# Variants of a minibinder against a Microbacterium M23 peptidase domain

The target is a peptidase M23 domain-containing protein from Microbacterium.

Target sequence: MTVWGNGLVQRPLVSNGGQFGAPRPGGRTHAGADFIGYNELRAIEPGRVTFAGVLTPAAGVSVAIDLPNKIDGHTVTIVRMHIKENTLKVGAGSQVVAGQLIGMMGASGNAQGACDHVEIRFFRNGQLIRTVDPVTWIGNRIGGGPQPAMLGSQQRVSKAFVNGRAAPTRQAAIRGSLAAGVTGTFNAFTHGESVEGNNVWFRGHFTGLWFWSGAFTSTSTQGLIRI

Starting binder sequence: GIRDFIDLFEAYAAGRLTTDEFLNRYEYQMIHKSKPGEYSPRREAAITAGQMAVAQYLDDNGDFVLPSEESKRAVQRYAEIAKE

Predicted complex (target, then binder):
Amino acid sequence: MTVWGNGLVQRPLVSNGGQFGAPRPGGRTHAGADFIGYNELRAIEPGRVTFAGVLTPAAGVSVAIDLPNKIDGHTVTIVRMHIKENTLKVGAGSQVVAGQLIGMMGASGNAQGACDHVEIRFFRNGQLIRTVDPVTWIGNRIGGGPQPAMLGSQQRVSKAFVNGRAAPTRQAAIRGSLAAGVTGTFNAFTHGESVEGNNVWFRGHFTGLWFWSGAFTSTSTQGLIRI
Amino acid sequence: GIRDFIDLFEAYAAGRLTTDEFLNRYEYQMIHKSKPGEYSPRREAAITAGQMAVAQYLDDNGDFVLPSEESKRAVQRYAEIAKE
Repeated sequence: MTVWGNGLVQRPLVSNGGQFGAPRPGGRTHAGADFIGYNELRAIEPGRVTFAGVLTPAAGVSVAIDLPNKIDGHTVTIVRMHIKENTLKVGAGSQVVAGQLIGMMGASGNAQGACDHVEIRFFRNGQLIRTVDPVTWIGNRIGGGPQPAMLGSQQRVSKAFVNGRAAPTRQAAIRGSLAAGVTGTFNAFTHGESVEGNNVWFRGHFTGLWFWSGAFTSTSTQGLIRI
Repeated sequence: GIRDFIDLFEAYAAGRLTTDEFLNRYEYQMIHKSKPGEYSPRREAAITAGQMAVAQYLDDNGDFVLPSEESKRAVQRYAEIAKE
């Protein structure tokens, strides 16, 4: 099973200039993709943690996870960099499942801002053969079968612009938004800050962000789990 | 192990590796050929300093630092320190 770095089946945002292949100083190109809009870094696929710690001064706190099986004779390693110091939940030798919490998004090392820098590395005989675009590679592996997150989700239509926040309160950081008249997909609700007498907040299925339910044409929690 | 880093550093200093090959193999060896706590503080400092002598980063003025012939000489010195 494959999920995005936020543990969900919908792709998170890629930062401006964080795309795979984007120009970098010294004539280099970006060897991964920088995902944003979430705080919890979750394992993208099941595997074995081979490294957890400071990889280089520039990479900062990093986690490397080997996939259990070779792909076309290659060892495949998924690397996450810039993790927030002292937030690792896994160590070298750990086995993980897809969606398992591995640490918190940060800017350790030389990152200009908080992101989940993801690299997909293909090795043969101890040599890096290539890196691939995580957007394409992960997206192709999120298969067409029933997705656990889709089976527990409901759609709501926004009636007004609504911010997506890191927690179910207007005091939490804004990490995304929906324009008015947009269909959102949600997988949970909770009782958060009461706004205009309404304390129901929806959790975005694809984003993991919290949206105040009063901005939608329906505030119903039918079909959503409470968390 | 430390031998993997000594060999890597000497190969780069001798011109047998491109900068990208060096940086990629460095991370591979850290990820797949090293264990927590395996290197003494002196050896850990040497292999980190050797990587930094090659890695591109900003100096205190925000100027981009590129590898040079001085970088190759520095990497050789850190290989010697790591042997001790």

All structures and effects described here are computational predictions, assessed at the binding interface, and none is measured.

Trial 1. The binder swaps M30→V in helix 2 and F64→A in a loop are together predicted to be highly damaging. In the starting design, M30 lies against target F51 and L55, while F64 covers target P25 and G26. The variant has no reliably placed complex. Both swaps remove nonpolar surface, but their effects cannot be separated here, and the starting design remains the reference.

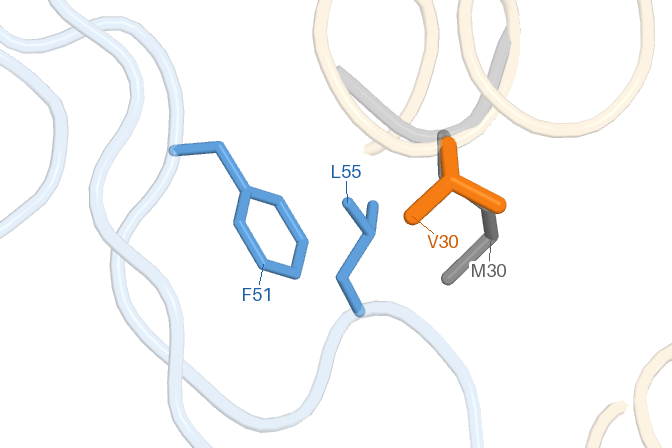
M30→V near target F51 and L55, with the variant overlaid on the earlier pose, the old side chain in gray, the new one in orange and target residues in blue. Dashes in these pictures mark polar contacts in a single prediction; the description keeps to bonds found in a majority of the models.

Trial 2. The loop swap G62→P is predicted to be advantageous. Glycine makes no consistent contact, whereas proline rests on target P25 and forms a backbone hydrogen bond with target R28. Elsewhere, binder H32 and L58 gain contacts with target T77 and R28, respectively, and binder F64 leaves target G26. Proline restricts the backbone and may hold the loop in a shape that fits this patch. The variant becomes the reference.

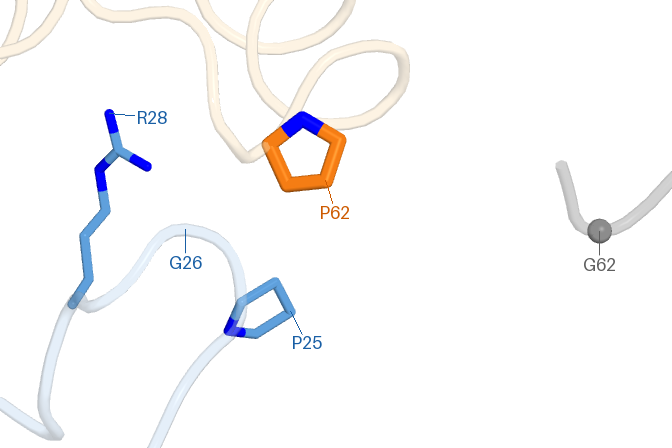
G62→P with target P25, G26 and R28, the old binder overlaid on the new pose.

Trial 3. For T19→V in helix 2, the predicted effect is positive. Threonine only grazes target R28, and valine, similar in shape but lacking the hydroxyl, has no persistent target contact. The contacts do not explain the gain. V19 joins P62 in the reference.

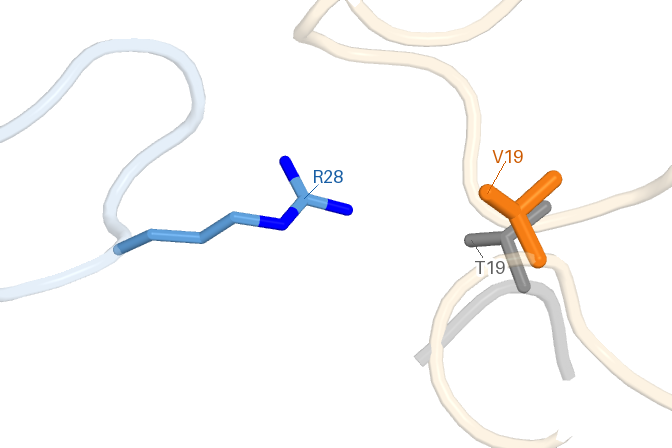
T19→V shown with target R28.

Trial 4. D20→Y in helix 2 has a strongly negative predicted effect. The aspartate forms a salt bridge with target R28, and with tyrosine the binder's placement becomes uncertain. A bulky neutral ring cannot supply the charge that complements arginine, which probably accounts for the loss. The reference keeps D20.

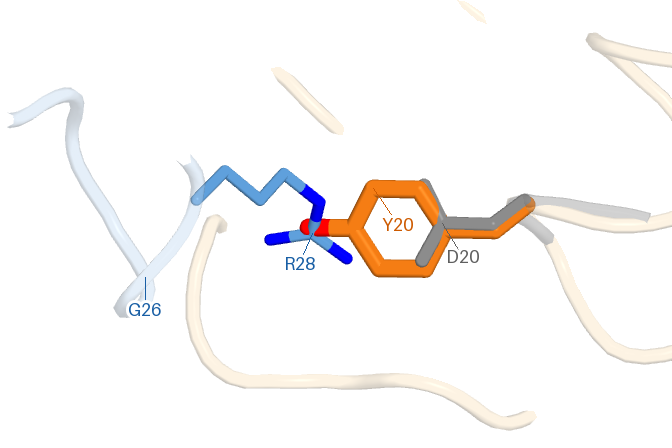
D20→Y overlaid on the earlier pose, with target G26 and R28.

Trial 5. E27→M, also in helix 2, is predicted to be severely damaging. Methionine preserves the packing against target L55 but loses the salt bridge to target R121. Binder I31 also loses contact with target F51, and binder H32 with target T77. A side chain of similar length thus seems insufficient without the negative charge, and E27 stays.

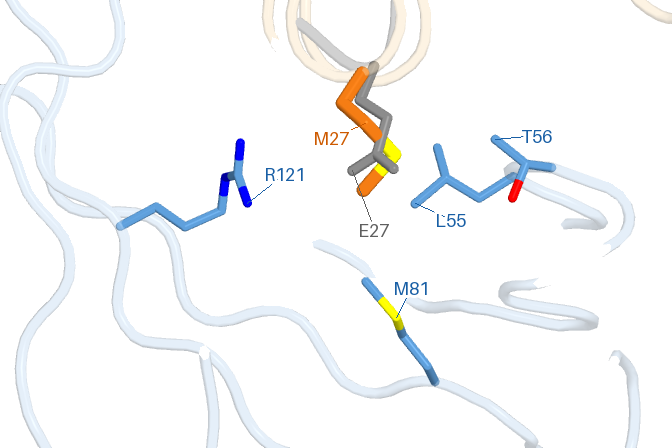
E27→M with target L55, T56, M81 and R121.

Trial 6. The predicted effect of Y28→K in helix 2 is strongly negative. Tyrosine sits against target F123 and G126, while the lysine variant yields no dependable binding geometry. A flexible, charged chain is probably a poor substitute for a flat ring beside a phenylalanine and the exposed backbone of a glycine. The reference is unchanged.

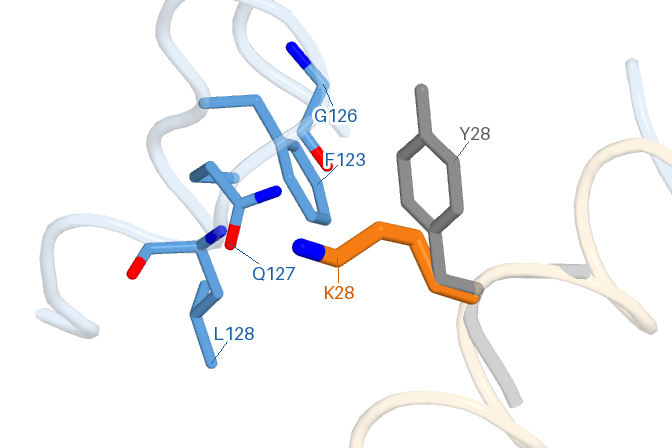
Y28→K overlaid on the earlier pose, with target F123, G126, Q127 and L128.

Trial 7. E27→S is predicted to be highly damaging. The glutamate reaches both L55 and R121 on the target, but with serine the complex cannot be modelled with confidence. Serine is polar, yet probably too short to replace the packing, and it has no charge to pair with arginine. The swap is dropped.

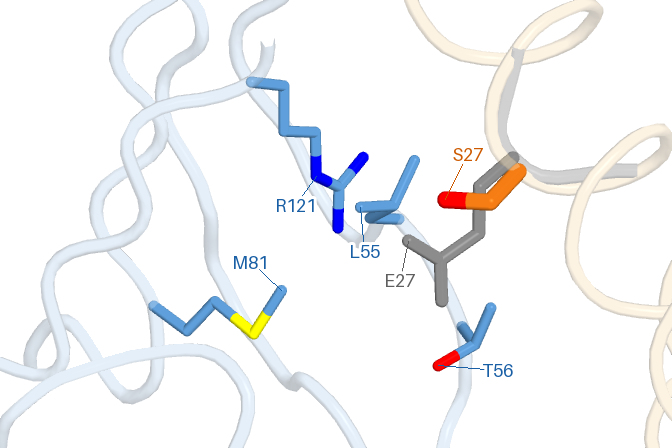
E27→S overlaid on the earlier pose, with target L55, T56, M81 and R121.

Trial 8. M30→L has a large negative predicted effect. Methionine contacts target F51 and L55, and although leucine is also hydrophobic, the variant has no well-defined position on the target. This patch may need the reach and flexibility of an unbranched chain, which would also fit the valine result in trial 1. M30 is retained.

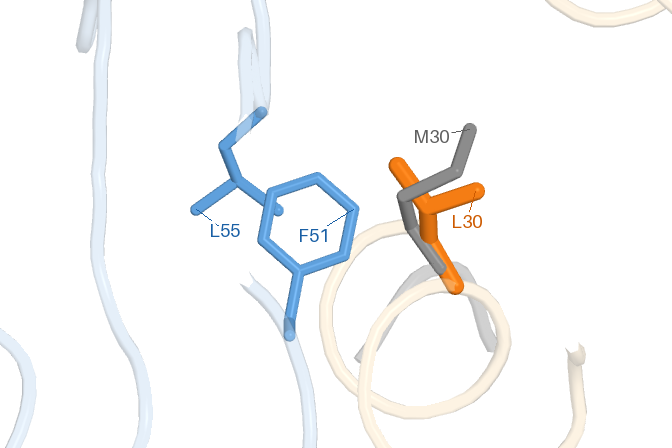
M30→L beside target F51 and L55.

Trial 9. Together, the loop swaps D63→H and F64→A are predicted to be advantageous. Binder D63 only brushes target G26, whereas histidine settles against it. Binder F64 has marginal contact with target R28 in the reference, while alanine makes a backbone hydrogen bond to it. The loop appears to fit more closely, though neither swap can be credited alone. The result also points to M30→V as the likelier problem in trial 1, although the loop there lacked P62. Both swaps enter the reference.

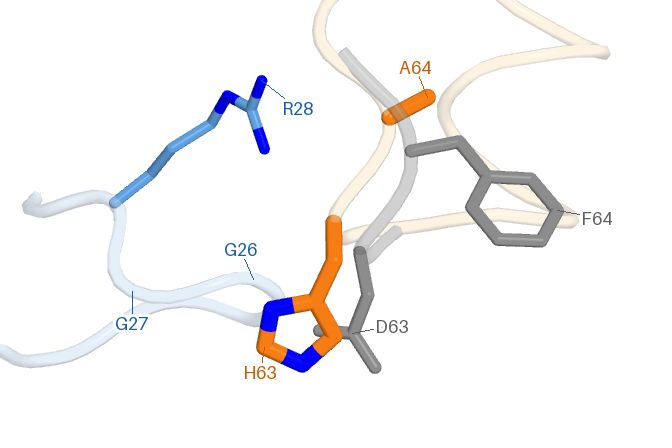
D63→H and F64→A with target G26, G27 and R28.

Trial 10. H63→Q is predicted to be tolerated, with essentially no change. Glutamine lies against target G26 as histidine does, suggesting that this contact does not need a ring. The reference keeps H63.

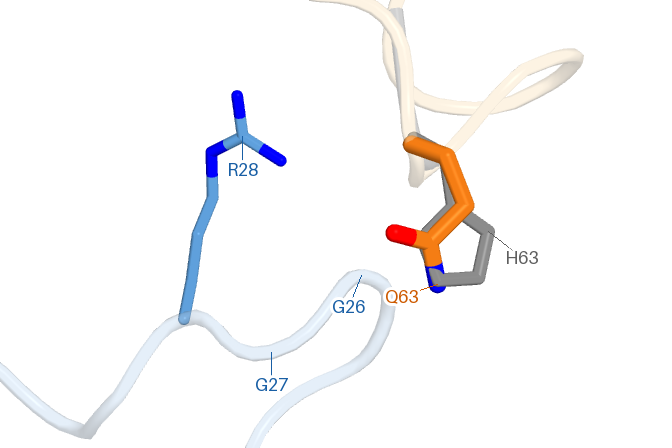
H63→Q with target G26, G27 and R28.

Trial 11. Combining L58→E in helix 3 with P62→L in the loop is predicted to be severely damaging. In the reference, L58 leans on target R28, and P62 touches target P25 while its backbone bonds to that same arginine. No reliable arrangement emerges for the variant, even though glutamate could in principle pair with arginine. Lost nonpolar packing, a looser loop or both may be responsible. Neither swap is kept.

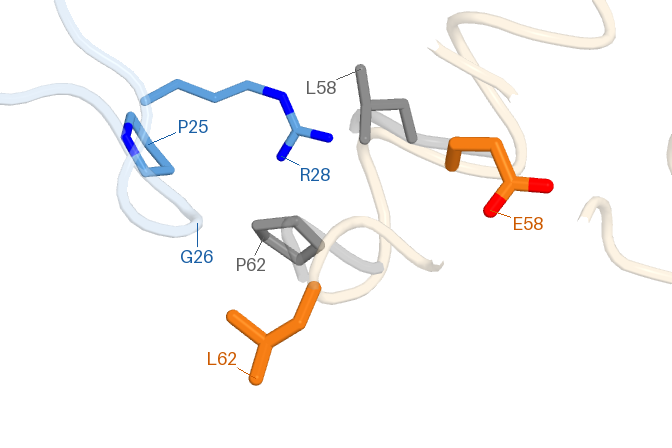
L58→E and P62→L overlaid on the earlier pose, with target P25, G26 and R28.

Trial 12. For E27→N, the predicted effect is strongly negative. The binder's placement is unresolved, so new contacts cannot be assigned. Asparagine is neutral and shorter than glutamate, and cannot reproduce the salt bridge to target R121. Methionine, serine and asparagine all lack the negative charge, making its loss the simplest explanation for their shared outcome. E27 remains.

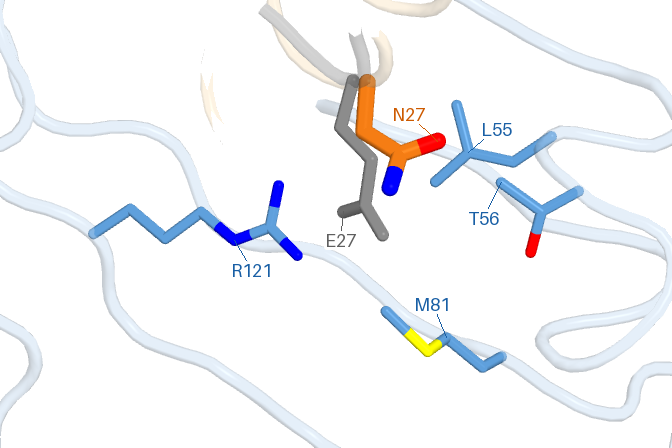
E27→N overlaid on the earlier pose, with target L55, T56, M81 and R121.

Trial 13. T48→W in helix 3 is predicted to be highly damaging. Threonine contacts target P57, and tryptophan extends that contact to target V54 and T56. However, binder M30 loses its packing against target L55. The large ring may shift how helix 2 sits, so that the added surface comes at the expense of an existing fit. The reference retains T48.

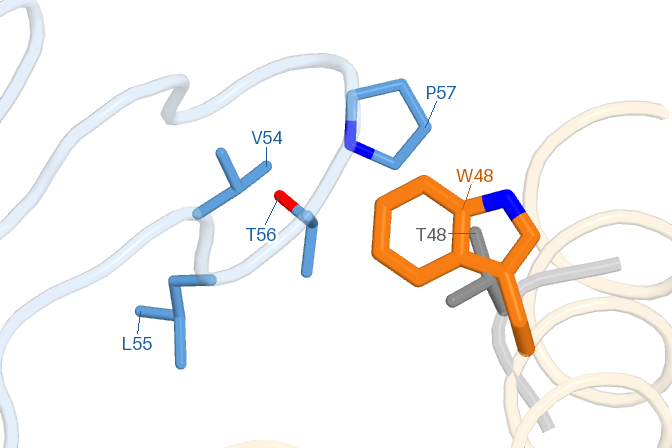
T48→W with target V54, L55, T56 and P57.

Trial 14. M52→E in helix 3 and H63→D in the loop have a roughly neutral predicted effect together. Glutamate maintains methionine's contact with target P57, plausibly through its methylene groups, while aspartate only skims target G26. Unless the swaps offset each other, both positions are permissive, which hints that A64 matters more than H63 in trial 9. The reference stays as it is.

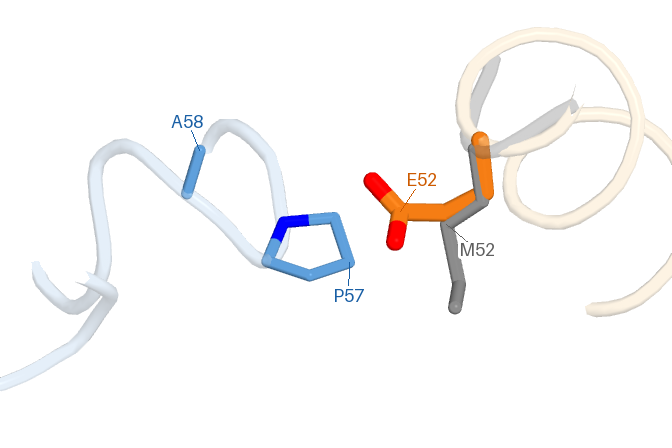
M52→E with target P57 and A58.

Trial 15. N24→I in helix 2, paired with P62→Y in the loop, has a strongly negative predicted effect. Binder N24 makes only slight contact with target L128, whereas P62 engages target P25 and R28. The variant cannot be positioned reliably. Loss of the proline is a plausible cause, shared with trial 11, but neither trial isolates it. Both swaps are dropped.

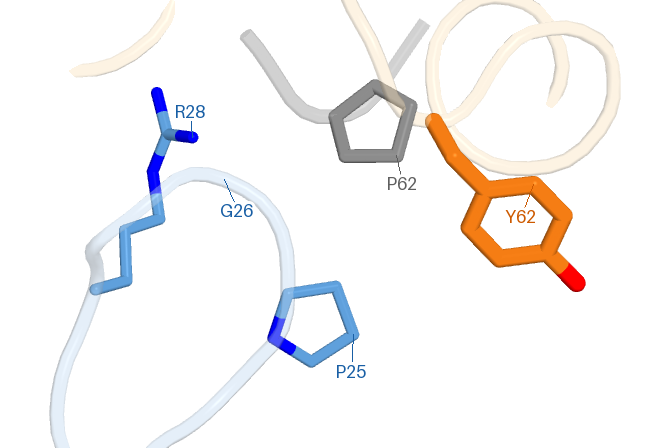
P62→Y overlaid on the earlier pose, with target P25, G26 and R28.

The best design overall is the reference from trial 9, carrying T19→V, G62→P, D63→H and F64→A. Relative to the start, this combination is predicted to be highly advantageous, and its interface is modelled with confidence.

Final binder sequence: GIRDFIDLFEAYAAGRLTVDEFLNRYEYQMIHKSKPGEYSPRREAAITAGQMAVAQYLDDNPHAVLPSEESKRAVQRYAEIAKE

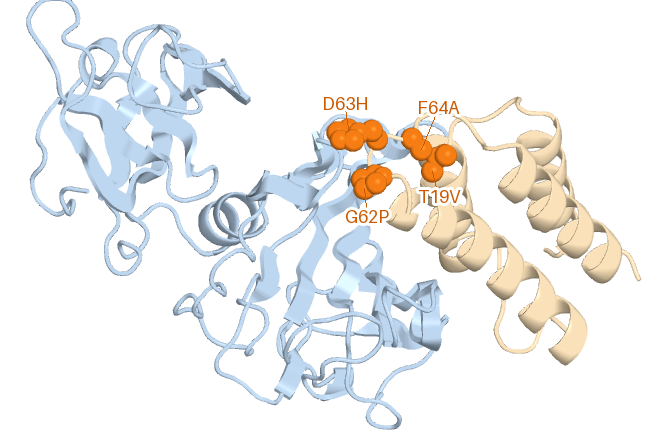
The final complex, with the target in pale blue, the binder in pale orange and side chains that differ from the start as orange spheres.

The predictions favor a binder whose helix 2 combines acidic residues with closely fitted nonpolar ones. Binder D20 and E27 pair with target R28 and R121, respectively. An aromatic ring at binder position 28 suits target F123 and G126, while binder M30 and I31 cover the hydrophobic patch at target F51 and L55. Nearby, binder Y26 and Q51 contact target T56, and binder T48 and M52 contact target P57.

Against target P25 to R28, the predictions favor proline at binder position 62 and, alongside it, probably a small residue at 64. Both bond to target R28 through their backbones, and binder L58 adds packing. Binder positions 52 and 63 appear to allow some variety, and valine is preferred to threonine at 19 without a clear interface role. The binder changes to avoid are removing the charge at 20 or 27, replacing the ring at 28 with lysine, placing a branched side chain at 30, adding tryptophan's bulk at 48 and, judging partly from paired swaps, giving up the proline at 62.